User: The target is an NlpC/P60 domain-containing protein from Campylobacter ureolyticus.

Target sequence: MKKKLLLVFLSLFFLTGCVKKQAMIDVPIAQDLDFESGFYVNENFIKTLESLEKKKKGRDCSGLIYLINEKNDNIYFLEEDIYKFTPKSGRRSAGIYNFYKSNNNIIFKSPKIGDLIFFYNTTKNTKYSKIKQITHIGVVKDVFSDGRVSFLHNVRGVNRIDYINLYQKNSHKVNDKIENSYIVRCSKNKISCLASNRFAGYGKVDHEKIYFEK

Starting nanobody: QVQLQESGGGLVQAGDSLRLSCAASGRTLSNYAMGWFRQAPGKEREFVAASFYGTYYADSVKGRFTISRNNAKNTVYLQMNSLKPEDTAVYYCVASESLFAILSGRPDEIDYWGQGTQVTVSS

Computed backbone of the complex, before any changes:
């Protein structure tokens, strides 16, 4: 039996069967004078992201994250900790998510470069399921002034840059600019298959307490 | 168009503090990634700090410098504490629609530059 998507939740976002403007949501303002906890720029991390774009390294979505983690002193996790949180299916992206969630490190706004990004129901077997499952993971690469966030992820063995904009939730493109990439294949331009509508949260890196910096 | 004007530079002693200001005109700063670069004599411009959905710092200024904003004044600040002679440079305020453009440390990818303000730290 094919799993059903939770499209009921998605349809409940549409007023009277019409897709209406999501562009009226204000973009968050990055101007808080008491917003002082810093994430130190690590040149090795930045170079790692740049070197992996468009490459066939990492093999799959979680494998890409493991590769970045290995190259950057376990910035995201120790591998042994992920094993304990990996479901019986063996899906490592869900294991990483569960680890971050157990440490209260899942956030839904204001990501930093290097944060993890999670998606649910992005596989053929899950895209119609009523039960939300974490099926995909990437790394935040850039944050834009117009509310777009770009992320590096592995899609069928190839690393690519895709986009999410939670302030343009139901738009794929506006004026030829991608606001939200498709995160799962759709036969037509289906709003439910946009990254914004399968977004499961960001994994906040700044507050990792299990890794020694130096 | 965004125009940026730095102020607050000067001559100080090692161990002193200094606060740089960057006033913007033409557009509000609220939707831009804001940052500071510096250029020491004979060196290339280098990333110092950025602010956009959080704050980011170069390793060389970690724990000593703090970037902040005041939206009512359309101004971004760099508080520089425990200054060292190697902090001597022209300091530039920058703005970008892309945070990564600032953090990658590549000056030619940055949309808007201030004129610069000289900071000299004597030993």
């Amino acid at each position: 039996m094919k799993k059903k998507l939770l499209l009921v939740f998605l349809s409940l976002f549409f007023l009277t069967g019409c897709v209406k403007k999501q562009a009226m949501i204000d973009v968050p303002i990055a101007q808080d004078l008491d917003f002082e906890s810093g994430f130190y720029v690590n040149e090795n991390f930045i170079k790692t992201l740049e070197s992996l774009e468009k490459k066939k390294k990492g093999r799959d979505c979680s494998g890409l994250i493991y590769l970045i983690n290995e190259k950057n002193d376990n910035i995201y996790f120790l591998e042994e900790d992920i094993y304990k949180f990996t479901p019986k299916s063996g899906r490592r992206s869900a294991g990483i998510y569960n680890f971050y969630k157990s440490n209260n490190n899942i956030i839904f706004k204001s990501p930093k470069i290097g944060d993890l990004i999670f998606f649910y129901n992005t596989t053929k077997n899950t895209k119609y399921s009523k039960i939300k499952q974490i099926t995909h993971i990437g790394v935040v690469k850039d944050v834009f002034s117009d509310g777009r966030v770009s992320f590096l992820h592995n899609v069928r063995g190839v690393n690519r840059i895709d986009y999410i904009n939670l302030y343009q939730k139901n738009s794929h493109k506006v004026n030829d600019k991608i606001e939200n990439s498709y995160i799962v294949r759709c036969s037509k331009n289906k709003i439910s298959c946009l990254a914004s509508n399968r977004f499961a949260g960001y994994g906040k890196v700044d507050h990792e307490k299990i890794y020694f910096e130096k | 168009q965004v125009q940026l004007q730095e102020s607050g530079g000067g001559l100080v002693q090692a161990g002193d503090s200094l606060r740089l200001s960057c006033a913007a005109s033409g557009r509000t700063l609220s939707n831009y990634a804001m940052g500071w670069f510096r250029q020491a004599p004979g060196k290339e411009r280098e990333f110092v700090a950025a602010s956009f959905y959080g704050t980011y710092y170069a390793d060389s200024v970690k724990g000593r410098f703090t970037i902040s904003r005041n939206n009512a004044k359309n101004t971004v600040y760099l508080q520089m504490n425990s200054l060292k002679p190697e902090d001597t440079a022209v300091y530039y305020c920058v703005a970008s629609e892309s945070l990564f453009a600032i953090l990658s440390g590549r000056p030619d990818e940055i949309d808007y530059w201030g004129q610069g303000t000289q900071v000299t730290v004597s030993s």

Advisor: All the structures and effects discussed here come from computer prediction rather than measurement.

User: Numbering straight along each chain, predict how the nanobody swaps Tyr53Gln and Phe100Trp affect complex formation.

Advisor: Complex formation is predicted to be favoured, so this mutant becomes the working design. In CDR3, Phe100 sits against the target's Ile46, Glu50, Ile113, Lys141 and Asp142. The larger Trp keeps all of these and reaches Leu49 too, plausibly filling a partly hydrophobic site more fully. In CDR2, position 53 gives up contacts with the target's Pro28, Ala30 and Val143 for a backbone hydrogen bond to its Lys112. Neither swap can take sole credit.

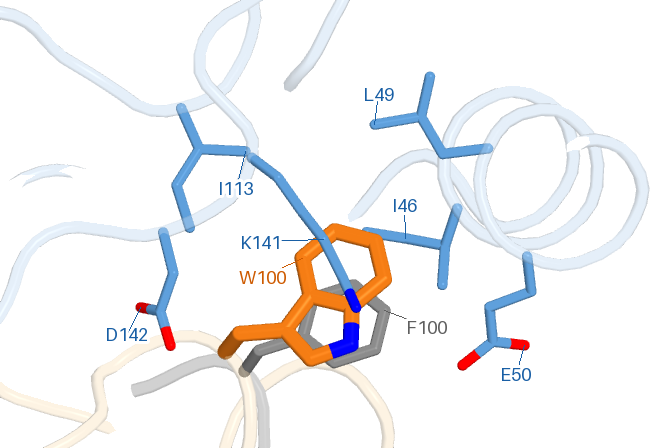
Phe100Trp beside the target's Ile46, Leu49, Glu50, Ile113, Lys141 and Asp142, with the old side chain gray, the new one orange and target residues blue. Only one of the repeated predictions is pictured each time, with dashes for its possible hydrogen bonds; the text follows the consensus of the predictions, so the two can differ.

User: What would you expect Leu103Ile to do to the strength of binding, if anything?

Advisor: Probably strengthen it, and the swap is carried forward. Leu103 in CDR3 only grazes the target's Val41, Ile113 and Tyr211, whereas Ile settles against Val41 and Ile113. Branching closer to the backbone seems to suit this hydrophobic patch, even though the nanobody's Gly63 loses a hydrogen bond to the target's Tyr40.

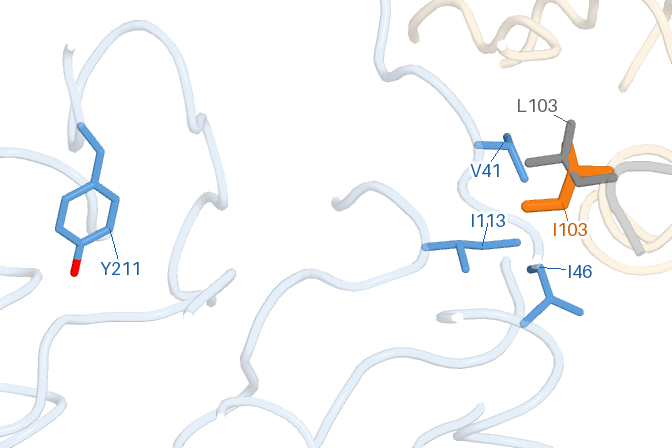
Leu103Ile with the target's Val41, Ile46, Ile113 and Tyr211.

User: Is binding better after Asn31Leu and Gly54Leu, or not?

Advisor: No, it is predicted to be worse, so the working design stands. Leu31 in CDR1 bonds to the target's Ser145 through its own backbone, but lacks Asn's polar side chain. Leu54 in CDR2 adds packing against the target's Phe39 and Lys112. Meanwhile the nanobody's Tyr56 loses Phe39, and its Glu97 comes near the target's like-charged Asp146. The added bulk may disturb more than it contributes.

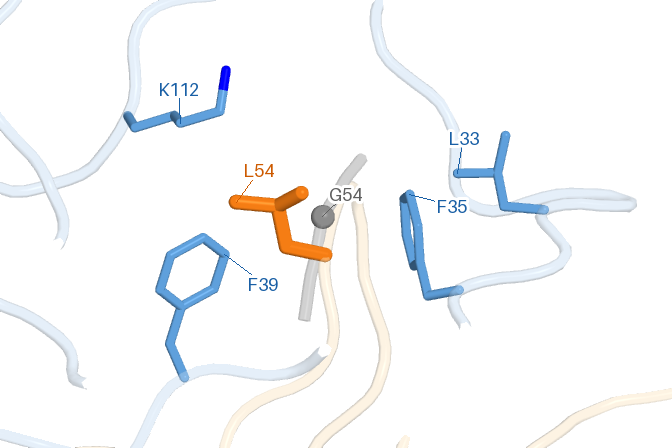
Gly54Leu with the target's Leu33, Phe35, Phe39 and Lys112.

User: What is the outlook for complex formation with Tyr57Gln and Leu99Phe?

Advisor: It is predicted to be strongly disfavoured, and both swaps are dropped. Gln57 in CDR2 retains the target's Phe39 and Tyr40, but loses Tyr's packing against Gly38 and a backbone hydrogen bond with Val41. Phe99 in CDR3 keeps Leu's contact with the target's Ile113 and its backbone bonds to Asp142 and Val143. The visible losses are at 57, though the ring at 99 could also fit poorly.

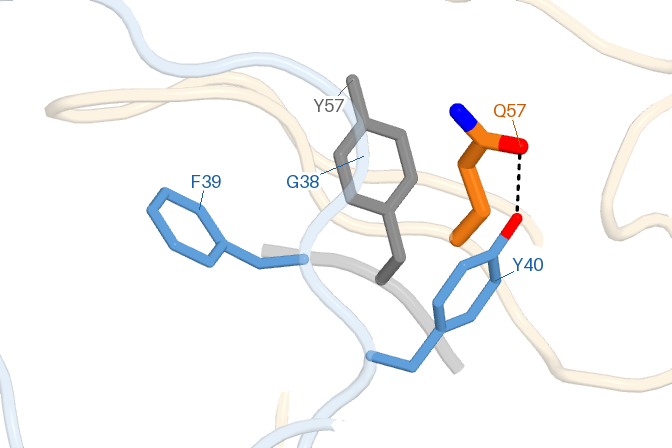
Tyr57Gln with the target's Gly38, Phe39 and Tyr40.

User: What might Thr28Ser, Ala33Pro and Arg106Lys do to binding strength?

Advisor: Probably strengthen it, and all three join the working design. In CDR1, position 28 has no lasting contact either way, while Pro33 gains one with the target's Ser145 and may stiffen the loop. Lys106 in CDR3 preserves Arg's salt bridge to the target's Glu50. Some contacts with the target's Ala30 and the hydrogen bond from the nanobody's Asn31 disappear. Pro33 is a plausible contributor, but its effect is not isolated.

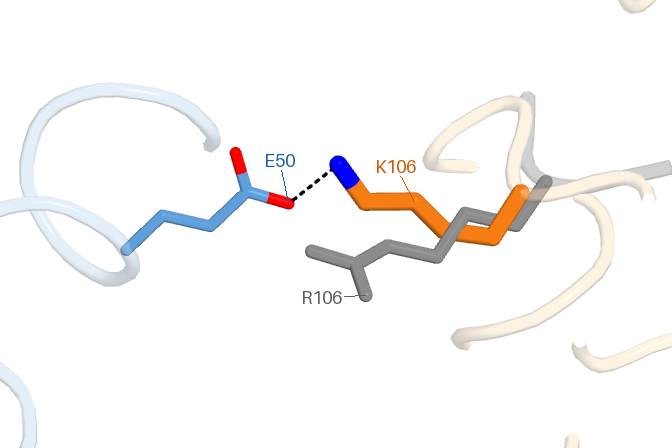
Arg106Lys with the target's Glu50.

User: Do Ser98Asn and Leu99Trp make binding better, or not?

Advisor: No, the prediction is far worse, and neither is kept. Like Ser, Asn98 hydrogen-bonds to the target's Asp142 and lies against Phe144, and Trp99 retains Leu's partners. However, the nanobody shifts, and its Phe47 and Tyr57 lose the target's Val41. Larger side chains in this stretch of CDR3 may be accommodated only by moving the whole binder.

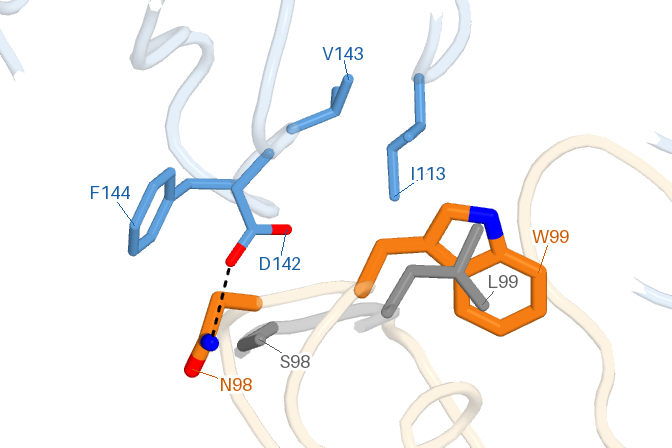
Leu99Trp and Ser98Asn with the target's Ile113, Asp142, Val143 and Phe144, the old binder overlaid on the new pose.

User: Predict the effect of Phe52Gln, Ser98Trp and Trp100Asp on complex formation.

Advisor: It is predicted to be heavily disfavoured, so the working design is unchanged. No reliable placement emerges for this mutant, leaving only the old contacts to reason from. Gln52 removes the CDR2 ring that rests on the target's Val143 and Phe144. Trp98 puts bulk where a small Ser bonds to the target's Asp142. Asp100 replaces broad packing with a negative charge near the target's acidic Glu50 and Asp142. Any of these could be costly.

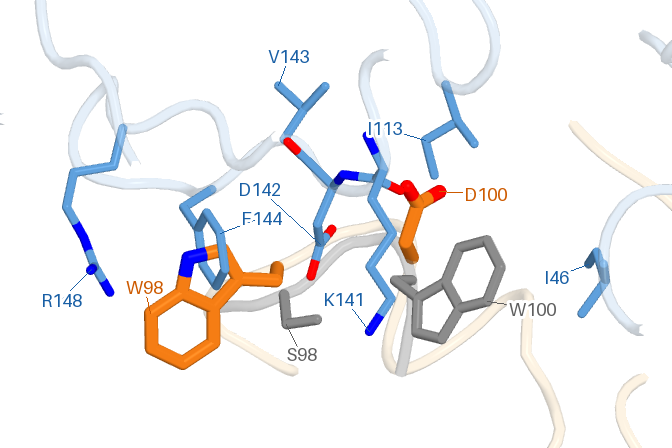
Trp100Asp and Ser98Trp overlaid on the earlier design's pose, with target residues including Ile46, Ile113, Asp142 and Phe144.

User: How would you expect Gln53Arg and Tyr56Trp to affect the strength of binding?

Advisor: They probably weaken it, so both are set aside. Arg53 lies against the target's Leu33, and the backbone hydrogen bond to its Lys112 is gone. Trp56 keeps the target's Tyr211 but exchanges Phe39 for Val41. These larger CDR2 side chains seem to rearrange contacts without improving the fit.

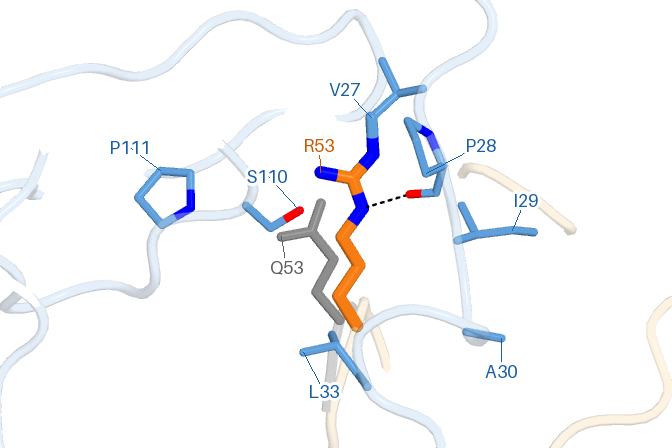
Gln53Arg with target residues including Pro28, Leu33, Ser110 and Pro111.

User: Is binding better with Leu99Ile alone?

Advisor: No, it is predicted to be worse, and Leu stays. Ile keeps the packing against the target's Ile113 and the backbone bonds to Asp142 and Val143, and even adds packing on Val143. The contacts therefore do not explain the decline. Shape may matter here, since an equally hydrophobic side chain of the same size does less well.

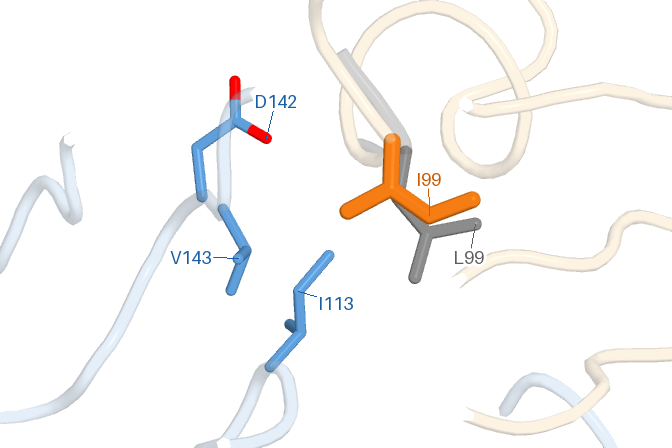
Leu99Ile with the target's Ile113, Asp142 and Val143.

User: How does complex formation fare with Gln53Ser, Tyr56Lys and Lys106Asn?

Advisor: It is predicted to be strongly disfavoured, and the mutant is discarded. Its position on the target is too uncertain to assign contacts. Ser shortens the side chain at 53, Lys56 puts a charge where a ring meets the target's Phe39 and Tyr211, and neutral Asn106 cannot form the salt bridge with its Glu50. The last two look costly, but their shares cannot be separated.

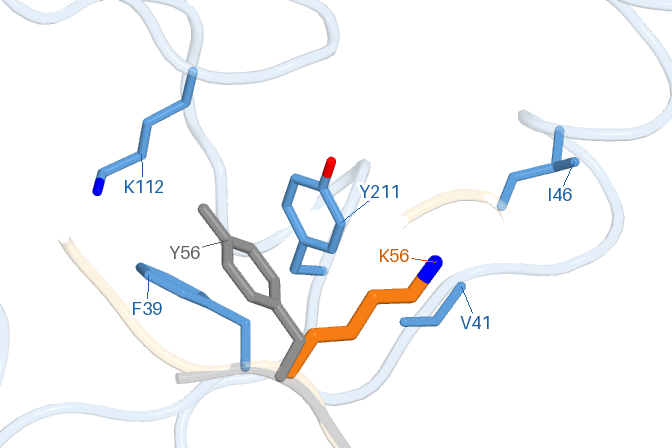
Tyr56Lys overlaid on the earlier design's pose, with the target's Phe39, Val41, Ile46, Lys112 and Tyr211.

User: What, if anything, would Asp111Asn do to binding strength?

Advisor: Probably strengthen it, so this mutant is the new working design. Neither Asp nor Asn at this CDR3 position touches the target consistently, so contacts offer no explanation. Removing a negative charge might help the loop's conformation or ease longer-range repulsion, but that is conjecture.

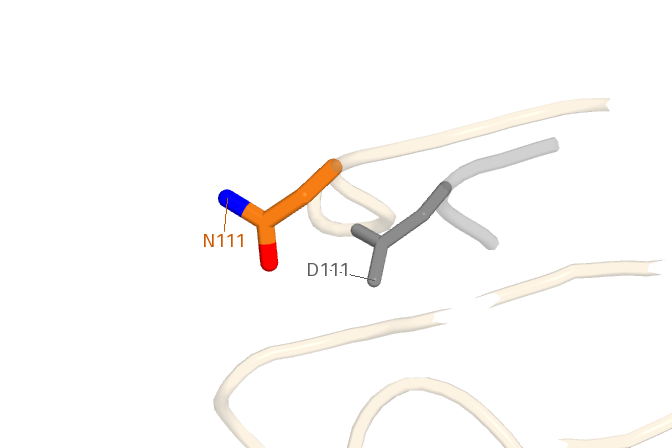
Asp111Asn, with no target residue near enough to be drawn.

User: Is binding better after Tyr32Val, or not?

Advisor: Not better; it is predicted to be about the same, and Tyr is retained. The CDR1 ring rests against the target's Ser145, which the shorter Val only brushes. The nanobody shifts and its Glu97 gains a hydrogen bond to Ser145, perhaps making up the difference.

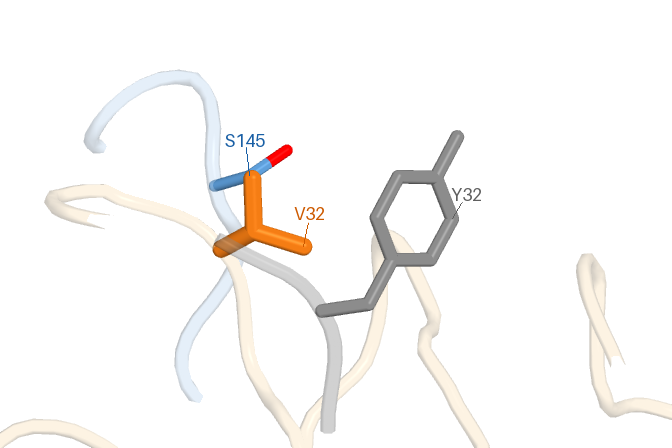
Tyr32Val with the target's Ser145.

User: Predict what Asn31Ser, Thr55Asp and Ser98Thr do to complex formation.

Advisor: It is predicted to be disfavoured, and none is carried forward. Position 31 hardly reaches the target's Ser145 before or after. Asp55 in CDR2 gains a backbone hydrogen bond with the target's Phe39, and Thr98 keeps Ser's contacts with its Asp142 and Phe144. However, the nanobody's Ile103 loses the target's Ile46. That lost hydrophobic contact may matter, though it cannot be traced to one swap.

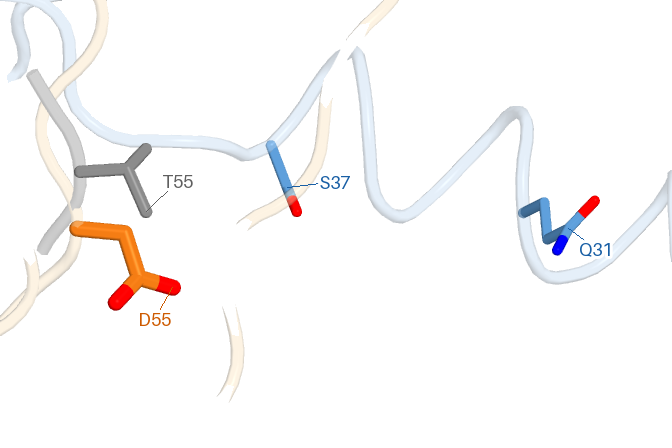
Thr55Asp with the target's Gln31 and Ser37.

User: What do you expect from Tyr56Trp together with Leu99Glu for binding strength?

Advisor: They probably weaken it greatly, so the working design stands. The mutant has no dependable docking position. In the working design, Tyr56 now packs against the target's Val41 and Ile113 and hydrogen-bonds to the Ile113 backbone, an arrangement that Trp may not reproduce. Glu99 would place a charge against that same hydrophobic Ile113 and near the target's acidic Asp142, which is likely a poor match.

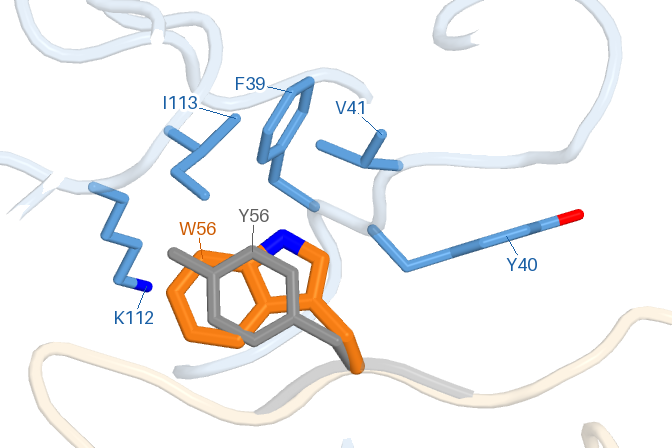
Tyr56Trp overlaid on the earlier design's pose, with the target's Phe39, Tyr40, Val41, Lys112 and Ile113.

User: Do Phe52Lys, Ser98Gly and Leu99Tyr improve binding, or not?

Advisor: No, it is predicted to be far worse, and all are dropped. Lys52 leaves the target's Val143 and Phe144 and makes a backbone hydrogen bond to its Glu36. Gly98 has no hydroxyl to offer the target's Asp142, and Tyr99 loses the backbone bond with Val143. The nanobody moves, picking up CDR2 contacts while its Trp100 and Ile103 both lose the target's Ile113. The new contacts apparently cannot replace the grip around CDR3.

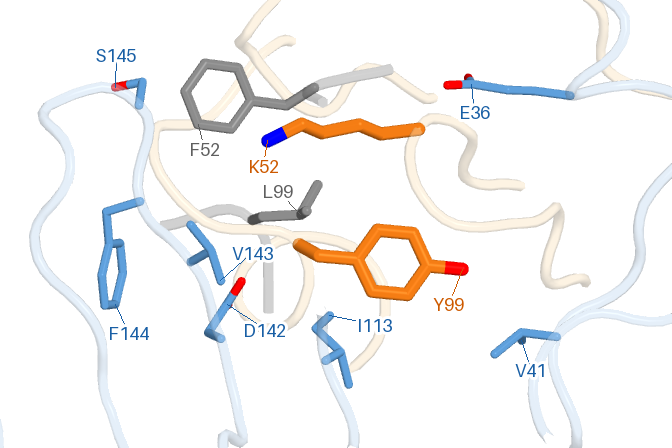
Leu99Tyr and Phe52Lys with target residues including Glu36, Ile113, Asp142, Val143 and Phe144.

User: What is the predicted effect of Ser104Arg on complex formation?

Advisor: It is predicted to be disfavoured, so Ser stays. Ser104 in CDR3 only skims the target's Ile46 and Glu50, whereas Arg packs against Glu50 and forms a salt bridge. But the nanobody shifts, its Lys106 loses its own bridge to Glu50, and its Ile103 loses Ile46. Arg seems merely to take over an existing partner, at the expense of hydrophobic packing.

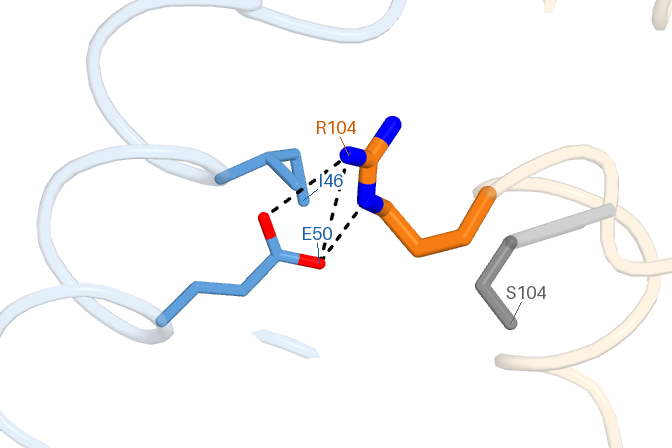
Ser104Arg with the target's Ile46 and Glu50.

User: Which design comes out best overall?

Advisor: The working design carrying Thr28Ser, Ala33Pro, Tyr53Gln, Phe100Trp, Leu103Ile, Arg106Lys and Asp111Asn. It is predicted to bind far better than the starting nanobody, and its interface is modelled with confidence.

Final sequence: QVQLQESGGGLVQAGDSLRLSCAASGRSLSNYPMGWFRQAPGKEREFVAASFQGTYYADSVKGRFTISRNNAKNTVYLQMNSLKPEDTAVYYCVASESLWAIISGKPDEINYWGQGTQVTVSS

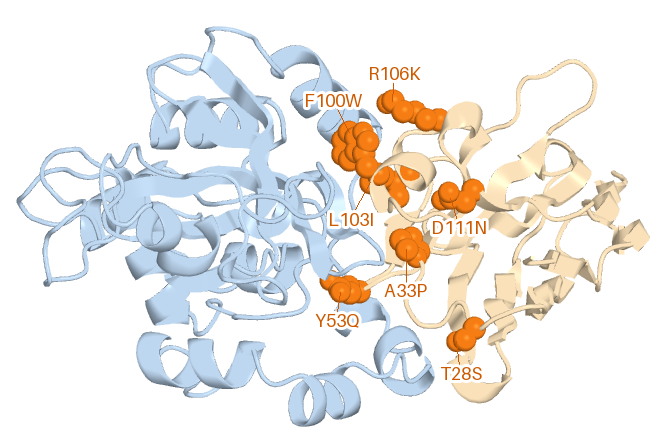
The whole final complex, with the target pale blue, the nanobody pale orange and side chains that differ from the start as orange spheres.

User: What does this target want from a binder?

Advisor: The predictions favour a CDR3 that follows the target's strand around Asp142 to Phe144. The nanobody's Glu97, Leu99 and Trp100 supply backbone hydrogen bonds there and at neighbouring Ser145, while a small hydroxyl at 98 engages Asp142. Hydrophobic shape matters alongside: Leu at 99 against the target's Ile113, a large aromatic at 100 reaching its Ile46 and Leu49, and Ile at 103 against its Ile46 and Ile113. One positive side chain at 106 pairs with the target's Glu50.

In CDR2, the predictions favour keeping Phe52 against the target's Val143 and Phe144, and Tyr56 against its Val41 and Ile113. Neutral, polar Gln53 ends up bonding to the backbone of the target's Pro111. Pro33 in CDR1 rests on the target's Ser145, and Asn is preferred to Asp at nanobody position 111.

The predictions argue against replacing Leu99, even with Ile, and against a second positive charge at 104 competing for the target's Glu50. Mutants that put charges in place of the aromatics at 52, 56 or 100 also fare badly, although those swaps always come in combination with others.